Researcher: Which surface of the target, a bacterial cupin type-2 domain-containing protein, does this nanobody cover?

The target sequence is: MHLETKNALDTLKLSRAPFAVLFEHGSLSVEIYKPVGEDLQQPHSRDEAYIVISGHGMFNNGGTQHPFVAGDFMFVAAGTEHRFETFSDDFSTWVLFYGPEGGENASH

The starting nanobody is: QLQLVESGGGLVQAGGSMRLSCAASGTISHMSVGWHRQAPGKQRELVAKIGAYFTHYDDSVKGRFTISRDNTKNTVYLQMNSLKVEDTAVYYCAARPSQLSDYDYWGQGTQVTVSS

Co-folded model of the target and the binder:
């Protein structure tokens, strides 16, 4: 399985939605995300990672804010409130969800 | 809001074939879209799902069922071959826009009855 970033972005563009589900295998779900205006996400029940494709901005992860640029990796544990507080018009990112509901420590 | 309408169900003899259709009221090319089924007295179970670059089948239907889609018609299909009595169920189409969303869209279901 190999997915070029251009084809992923085209899938998103054709749908006119801010996100698209591109690939799933076992517990892994791979999406591409390109928000417009505001990022109004709710905390998610699984662990997730972002890999920034393009753009720059400010990411809030559990109350800790940090600038990001293309190529950055960000991990968000299940249930953690997070938000892209600001982002450039060209911002886009891979989003990977994996593992059990509630994250790796769900049974504790 | 997105509406899903299943069609193509009915009565079929064991060993037979049937094709289900799920017509969406809007674009689903970016979603994970799947067929689920529920037999009387049993829990609803995933049968197959399809997305832009993936398909998945439950082991009980692998090699017999084929999920496909036509994005120009916003329609997902389930081709069911070599049907068995245990395939008898109500079949539901469901779509998930993203793991970033807690909402799934569900159709009303279509009955598939496989007689011996």
């Amino acid at each position: 399985m190999h997915l070029e970033t251009k084809n992923a972005l085209d899938t998103l563009k054709l749908s006119r939605a801010p996100f698209a589900v591109l690939f799933e295998h076992g517990s892994l779900s791979v999406e591409i995300y390109k928000p417009v205006g505001e990022d109004l996400q709710q905390p998610h029940s699984r662990d997730e990672a972002y890999i920034v494709i393009s753009g720059h901005g400010m990411f809030n992860n559990g109350g800790t804010q940090h600038p990001f640029v293309a190529g950055d990796f960000m991990f968000v544990a299940a249930g953690t409130e997070h938000r892209f507080e600001t982002f450039s018009d060209d911002f886009s990112t891979w989003v990977l969800f994996y593992g059990p509901e509630g994250g790796e420590n769900a049974s504790h | 809001q997105l509406q899903l309408v299943e069609s193509g169900g009915g009565l079929v003899q064991a060993g037979g074939s049937m094709r289900l259709s799920c017509a969406a009221s809007g674009t689903i090319s970016h979603m994970s879209v799947g067929w689920h089924r529920q037999a009387p007295g049993k829990q609803r179970e995933l049968v197959a799902k399809i997305g832009a670059y993936f398909t998945h089948y439950d082991d009980s239907v692998k090699g017999r069922f084929t999920i496909s889609r036509d994005n120009t018609k916003n329609t997902v299909y389930l081709q069911m071959n070599s049907l068995k009595v245990e395939d008898t169920a109500v079949y539901y189409c469901a779509a998930r826009p993203s793991q970033l969303s807690d909402y799934d869209y569900w159709g009303q279901g279509t009955q598939v009855t496989v007689s011996s």

Modeller: It covers mainly strands, with neighbouring helix and loop residues. Numbering each chain sequentially, CDR1 lies near target Ser15 and Ala20, CDR2 follows target Val21 to Glu24, and CDR3 reaches target Phe19, Glu31, Tyr33 and Phe97. The structures and binding changes here are all predictions, not measurements. Each mutant is compared with the baseline, the best design so far.

Researcher: What do A52F and F54K do together?

Modeller: The pair is predicted to be strongly deleterious. In CDR2, Ala52 touches target Leu22, while Phe54 lies across target Val21 to Glu24. The mutant cannot be placed reliably. Crowding at 52 or swapping a ring for a charge at 54 could be responsible.

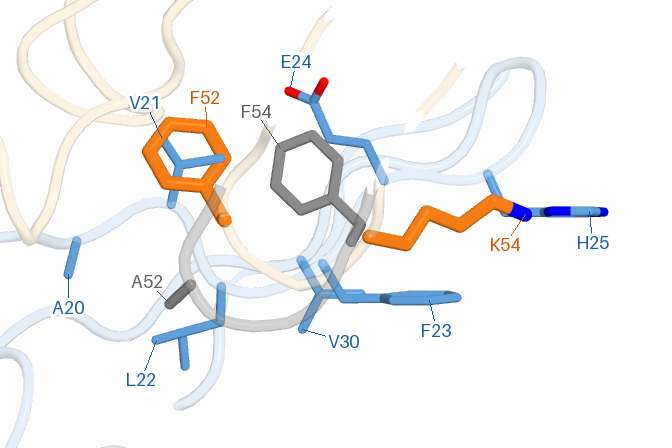
A52F and F54K on the earlier pose near target Leu22 and Phe23, with old side chains gray, new ones orange and target residues blue. Dashes in these pictures mark polar contacts in a single prediction; the discussion ignores those that don't recur across predictions.

Researcher: And S98Y with L100T, in CDR3?

Modeller: That is predicted to be deleterious. Binder Ser98 hydrogen-bonds to target Glu31, and binder Leu100 nestles against target Tyr33, His44 and Phe97. The tyrosine only grazes target Phe19, and the threonine only brushes target Gln41 and Gln42, so both polar and hydrophobic anchoring are lost.

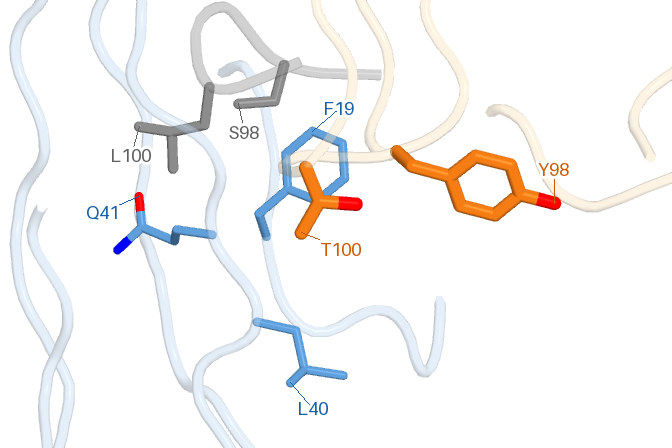
S98Y and L100T near target Phe19 and Gln41, with the old binder laid onto the new pose.

Researcher: What about Y53W with F54V?

Modeller: This mutant is predicted to be strongly deleterious. Binder Tyr53 contacts target Met1, Leu3 and Leu22, pairing its backbone with Leu22. No trustworthy pose emerges. Tryptophan may be too bulky, or valine too short to cover the strand as phenylalanine does.

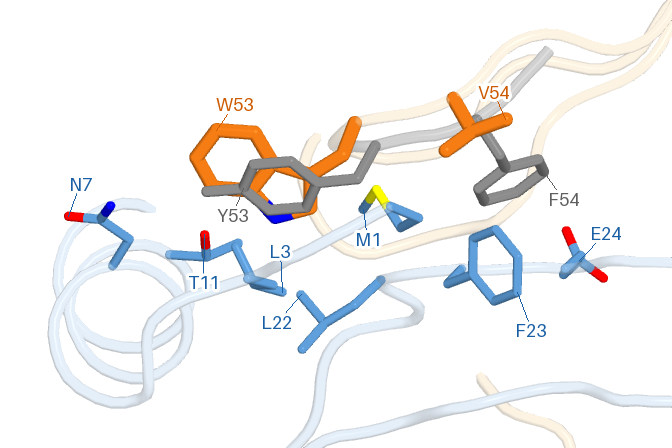
Y53W and F54V beside target Leu3, Leu22 and Phe23.

Researcher: How does S98I fare alone?

Modeller: It is predicted to be deleterious. Isoleucine touches target Glu31 and Phe97 but has no hydroxyl to bond with the glutamate. Neighbouring binder Gln99 also loses its hold on target Arg46 and Phe97. A small hydrogen-bond donor seems to suit position 98, consistent with the tyrosine mutant.

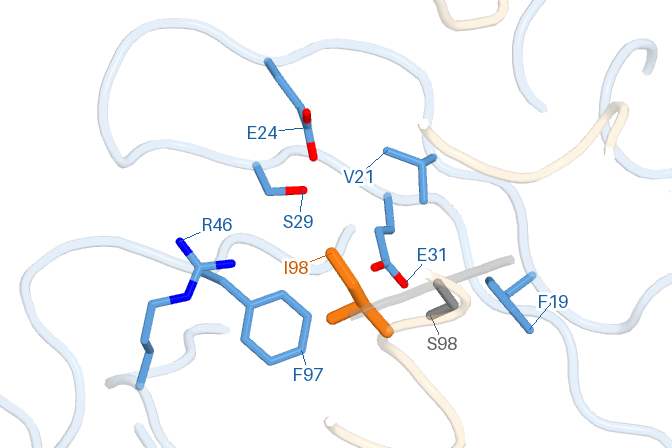
S98I among target Phe19, Glu31 and Phe97.

Researcher: What happens with A52V and Q99S?

Modeller: Together they are predicted to be beneficial, and both enter the baseline. Binder Val52 keeps target Leu22, reaches target Thr11 and adds a backbone hydrogen bond to target Val21. Binder Ser99 retains glutamine's partners, adding a side-chain bond to target Glu31 and a backbone bond to target His44. Either replacement could supply the gain, which comes although binder Ser32 loses its bond to target Glu24 and binder Arg96 approaches the like-charged target Arg46.

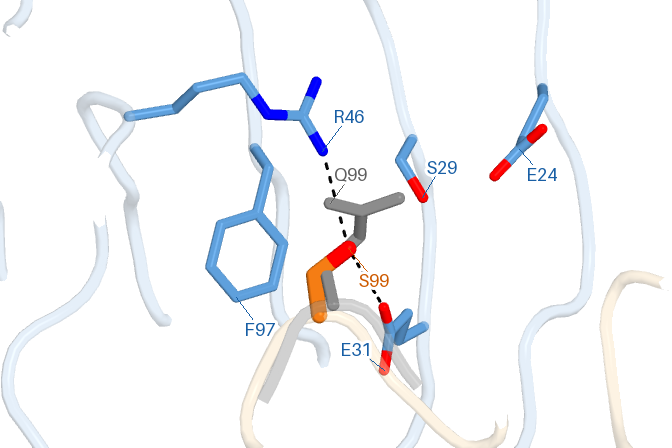
Q99S near target Glu31, Arg46 and Phe97.

Researcher: From there, S32N with V52Q?

Modeller: That combination is predicted to be strongly deleterious. Ser32, in CDR1, rests against target Val21, and binder Val52 against target Thr11 and Leu22. Larger polar amides may fit this nonpolar patch poorly, though the mutant's placement is uncertain.

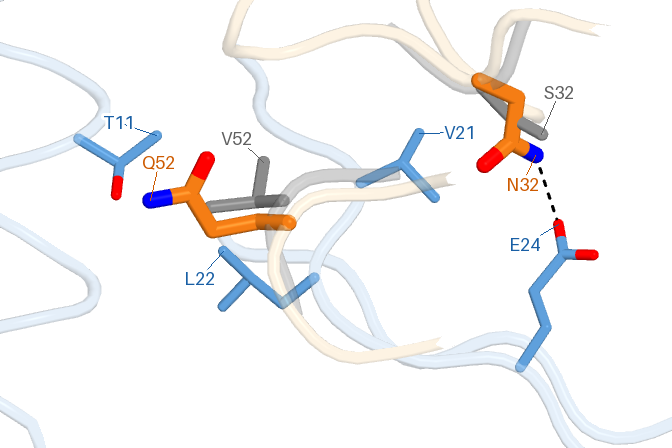
S32N and V52Q around target Thr11, Val21 and Leu22.

Researcher: And F54L with L100Y?

Modeller: These are also predicted to be strongly deleterious, with no dependable pose. Binder Leu100 now fits among target Tyr33, His44, Val95 and Phe97, where tyrosine might be too large. Position 54 simultaneously loses its ring, so the causes cannot be separated.

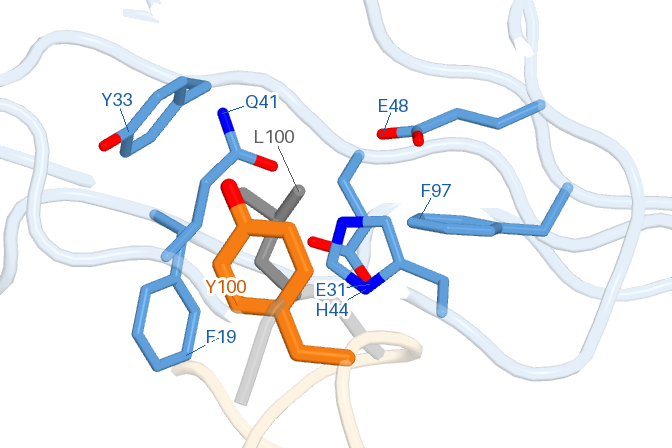
L100Y among target Tyr33, His44 and Phe97.

Researcher: What of M31Y with Y53A?

Modeller: The effect is predicted to be strongly deleterious. Met31, in CDR1, hardly reaches target Val21, whereas binder Tyr53 leans on target Leu3 and Leu22. Alanine would remove much of that packing, but without a reliable pose, added bulk at 31 remains a suspect too.

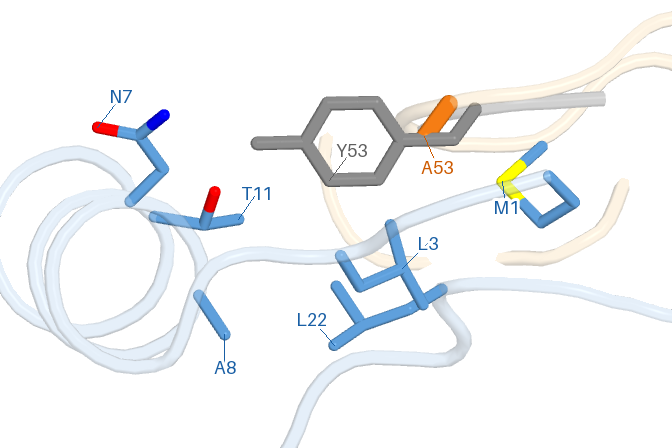
Y53A beside target Met1, Leu3 and Leu22.

Researcher: What does S32N do by itself?

Modeller: Even alone, it is predicted to be strongly deleterious. Binder Asn32 trades serine's contact with target Val21 for a hydrogen bond to target Glu24, and binder Arg96 is no longer near target Arg46. Those contacts do not explain so large a penalty; the position may simply need a small residue.

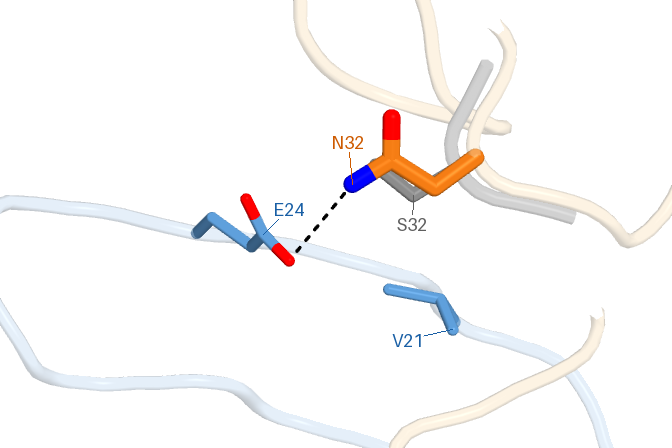
S32N with target Val21 and Glu24.

Researcher: How about F54L with L100I?

Modeller: This pair is predicted to be strongly deleterious. Binder Leu54 touches target Met1 and Phe23, giving up Val21, Leu22 and Glu24, and binder Tyr53 loses its backbone bond to target Leu22. Binder Ile100 keeps most of leucine's partners, so the damage plausibly lies in CDR2.

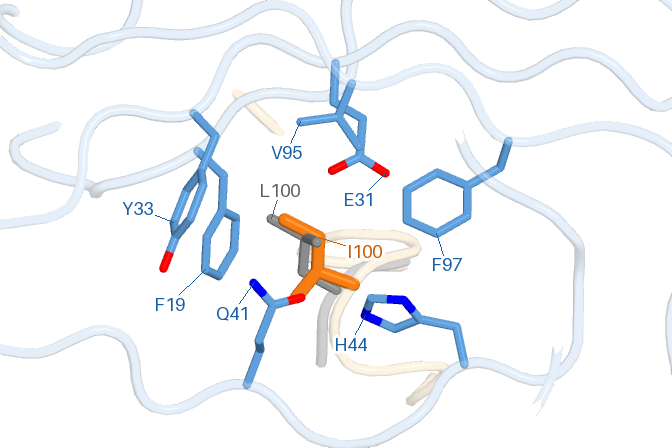
L100I near target Tyr33, Gln41, His44 and Phe97.

Researcher: And F54I with S99E?

Modeller: The mutant is predicted to be strongly deleterious, and its pose is unresolved. Binder Ser99 hydrogen-bonds to target Glu31, so glutamate could bring like charges together, despite target Arg46 nearby. Isoleucine at 54 also lacks the flat face that covers the strand.

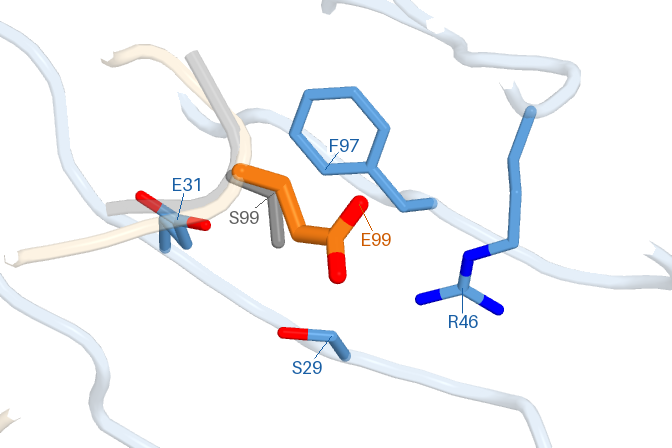
S99E beside target Glu31 and Arg46.

Researcher: What if S99E comes with F54H?

Modeller: That too is predicted to be strongly deleterious. Histidine offers a ring, but a smaller, more polar one, perhaps ill suited to target Val21, Leu22 and Phe23. Again there is no credible placement, and the shared glutamate could explain both outcomes.

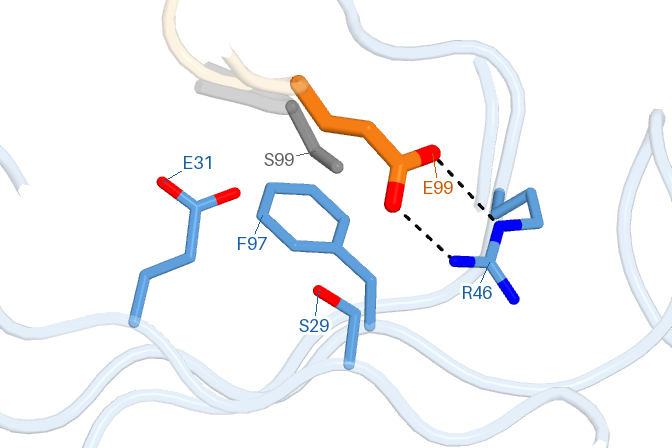
S99E amid target Ser29, Glu31, Arg46 and Phe97.

Researcher: What about Y53V with F54L?

Modeller: They are predicted to be strongly deleterious. Both CDR2 rings around target Leu22 give way to smaller aliphatic groups, and no convincing complex results. Hydrophobicity alone seems insufficient here.

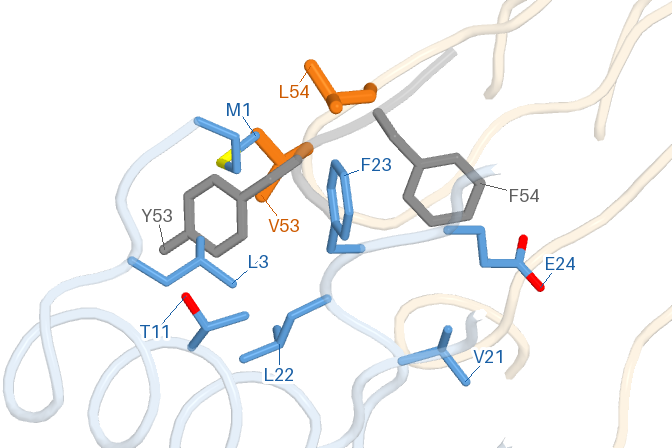
Y53V and F54L near target Leu3, Leu22 and Phe23.

Researcher: And S99N with D104T?

Modeller: This mutant is predicted to be beneficial and becomes the baseline. Binder Asn99 keeps the bonds to target Glu31 and His44, and its amide bonds to target Ser29 while the link to target Arg46 goes. Binder Arg96 also no longer sits near that arginine. Position 104, in CDR3, has no lasting target contact before or after, but an indirect contribution cannot be excluded.

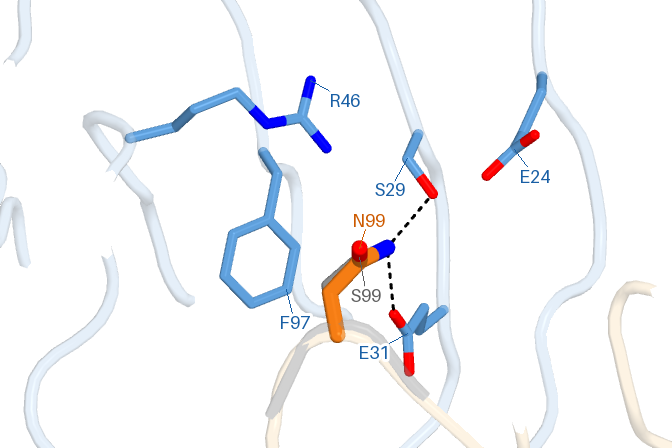
S99N near target Ser29, Glu31 and Arg46.

Researcher: How do H30L and N99M fare?

Modeller: Together they are predicted to be deleterious. In CDR1, Leu30 keeps histidine's backbone bond to target Val21, exchanging target Ala17 for Thr11 and Leu12. Binder Met99 lies against target Arg46 and Phe97 but lacks the amide's bonds to target Ser29 and Glu31. Binder Val52 also loses its backbone pairing. These losses apparently outweigh gains such as a salt bridge from binder Arg96 to target Glu24.

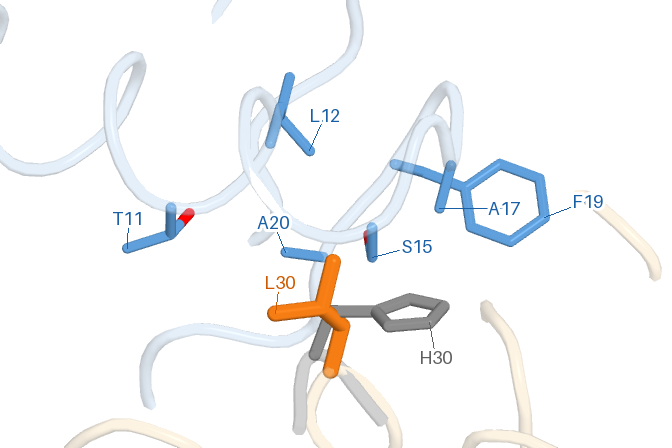
H30L beside target Thr11, Leu12, Ser15 and Ala20.

Researcher: What about S32I with P97I?

Modeller: That is predicted to be strongly deleterious. Binder Ser32 meets target Val21, and Pro97, in CDR3, meets target Phe19. With no reliable pose, crowding at 32 and loss of proline's rigidity are only possible explanations.

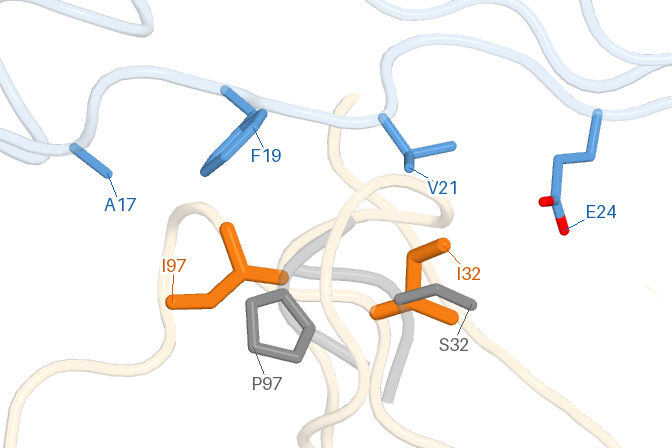
S32I and P97I near target Phe19 and Val21.

Researcher: And H30F with F54I?

Modeller: These replacements are predicted to be strongly deleterious, leaving the binding geometry uncertain. Binder His30 sits against target Ser15, Ala17 and Ala20, where phenylalanine may fit poorly, although removing the ring from position 54 could be enough.

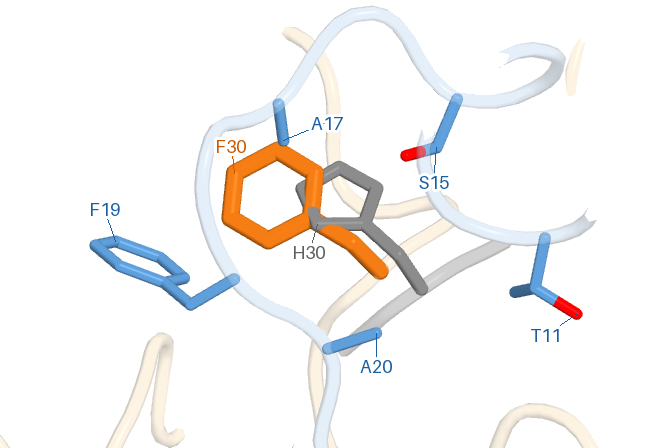
H30F among target Ser15, Ala17 and Ala20.

Researcher: What does S101V do?

Modeller: It is predicted to be beneficial and joins the baseline. Ser101, in CDR3, only skims target Phe19, whereas valine settles against the ring. As the sole replacement it earns the credit, probably by burying more nonpolar surface.

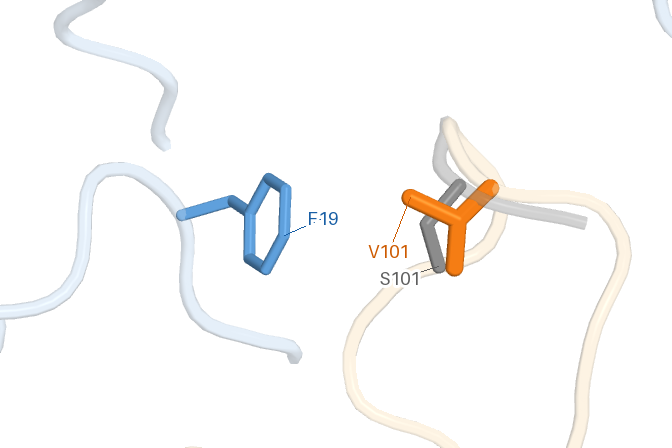
S101V beside target Phe19.

Researcher: How do F54L and L100I behave on this baseline?

Modeller: Once more they are predicted to be strongly deleterious. Binder Leu54 reaches only target Met1 and Phe23, and binder Val52 and Tyr53 lose their backbone bonds to the strand. Binder Ile100 gains target Gln41 but loses His44 and Val95. The intervening CDR3 replacements do not rescue this pair.

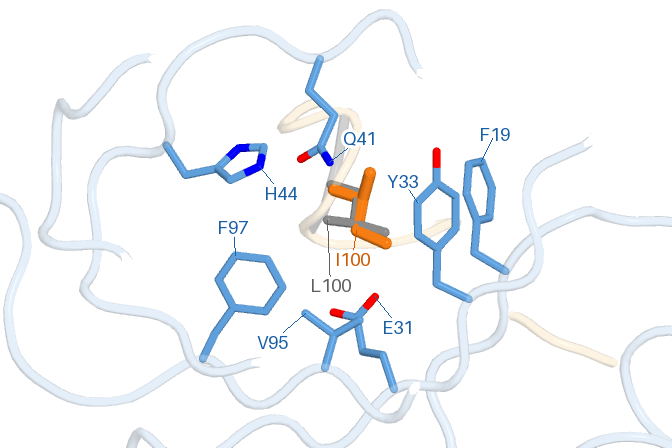
L100I among target Phe19, Tyr33, Gln41 and Phe97.

Researcher: Which design is best overall?

Modeller: The one carrying A52V, Q99N, S101V and D104T, a combination predicted to be strongly beneficial relative to the start, with a confidently modelled interface.

Its sequence is: QLQLVESGGGLVQAGGSMRLSCAASGTISHMSVGWHRQAPGKQRELVAKIGVYFTHYDDSVKGRFTISRDNTKNTVYLQMNSLKVEDTAVYYCAARPSNLVDYTYWGQGTQVTVSS

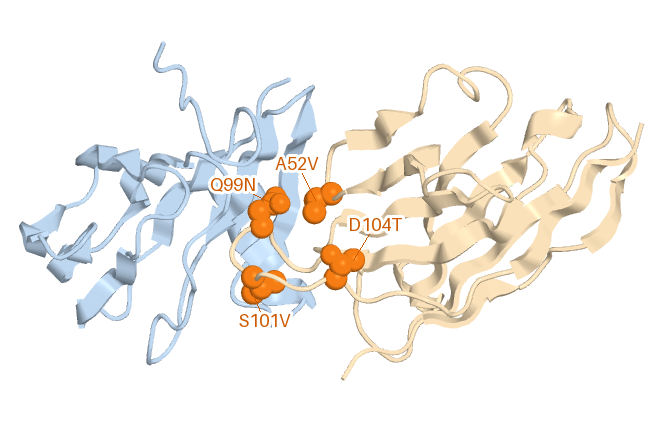
The whole complex, with the target pale blue, the binder pale orange and side chains differing from the start as orange spheres.

Researcher: What does this target want from a binder?

Modeller: The predictions favor backbone pairing with target Val21 and Leu22 through binder His30, Val52 and Tyr53, with a compact hydrophobic residue at 52 and aromatic rings at 53 and 54. Every mutant lacking binder Phe54 fares much worse, though each carries another replacement. Binder Lys49 forms a salt bridge with target Glu24, but its importance is untested.

In CDR3, they favor serine at 98 and a short polar residue such as asparagine at 99, both bonding to target Glu31. Leucine at 100 suits the pocket around target Tyr33 and Phe97, while binder Pro97 and Val101 cover target Phe19.

They argue against enlarging binder Ser32 or putting a bulky hydrophobic residue at 98 and, from paired replacements only, against stripping the CDR2 rings or placing glutamate or methionine at 99.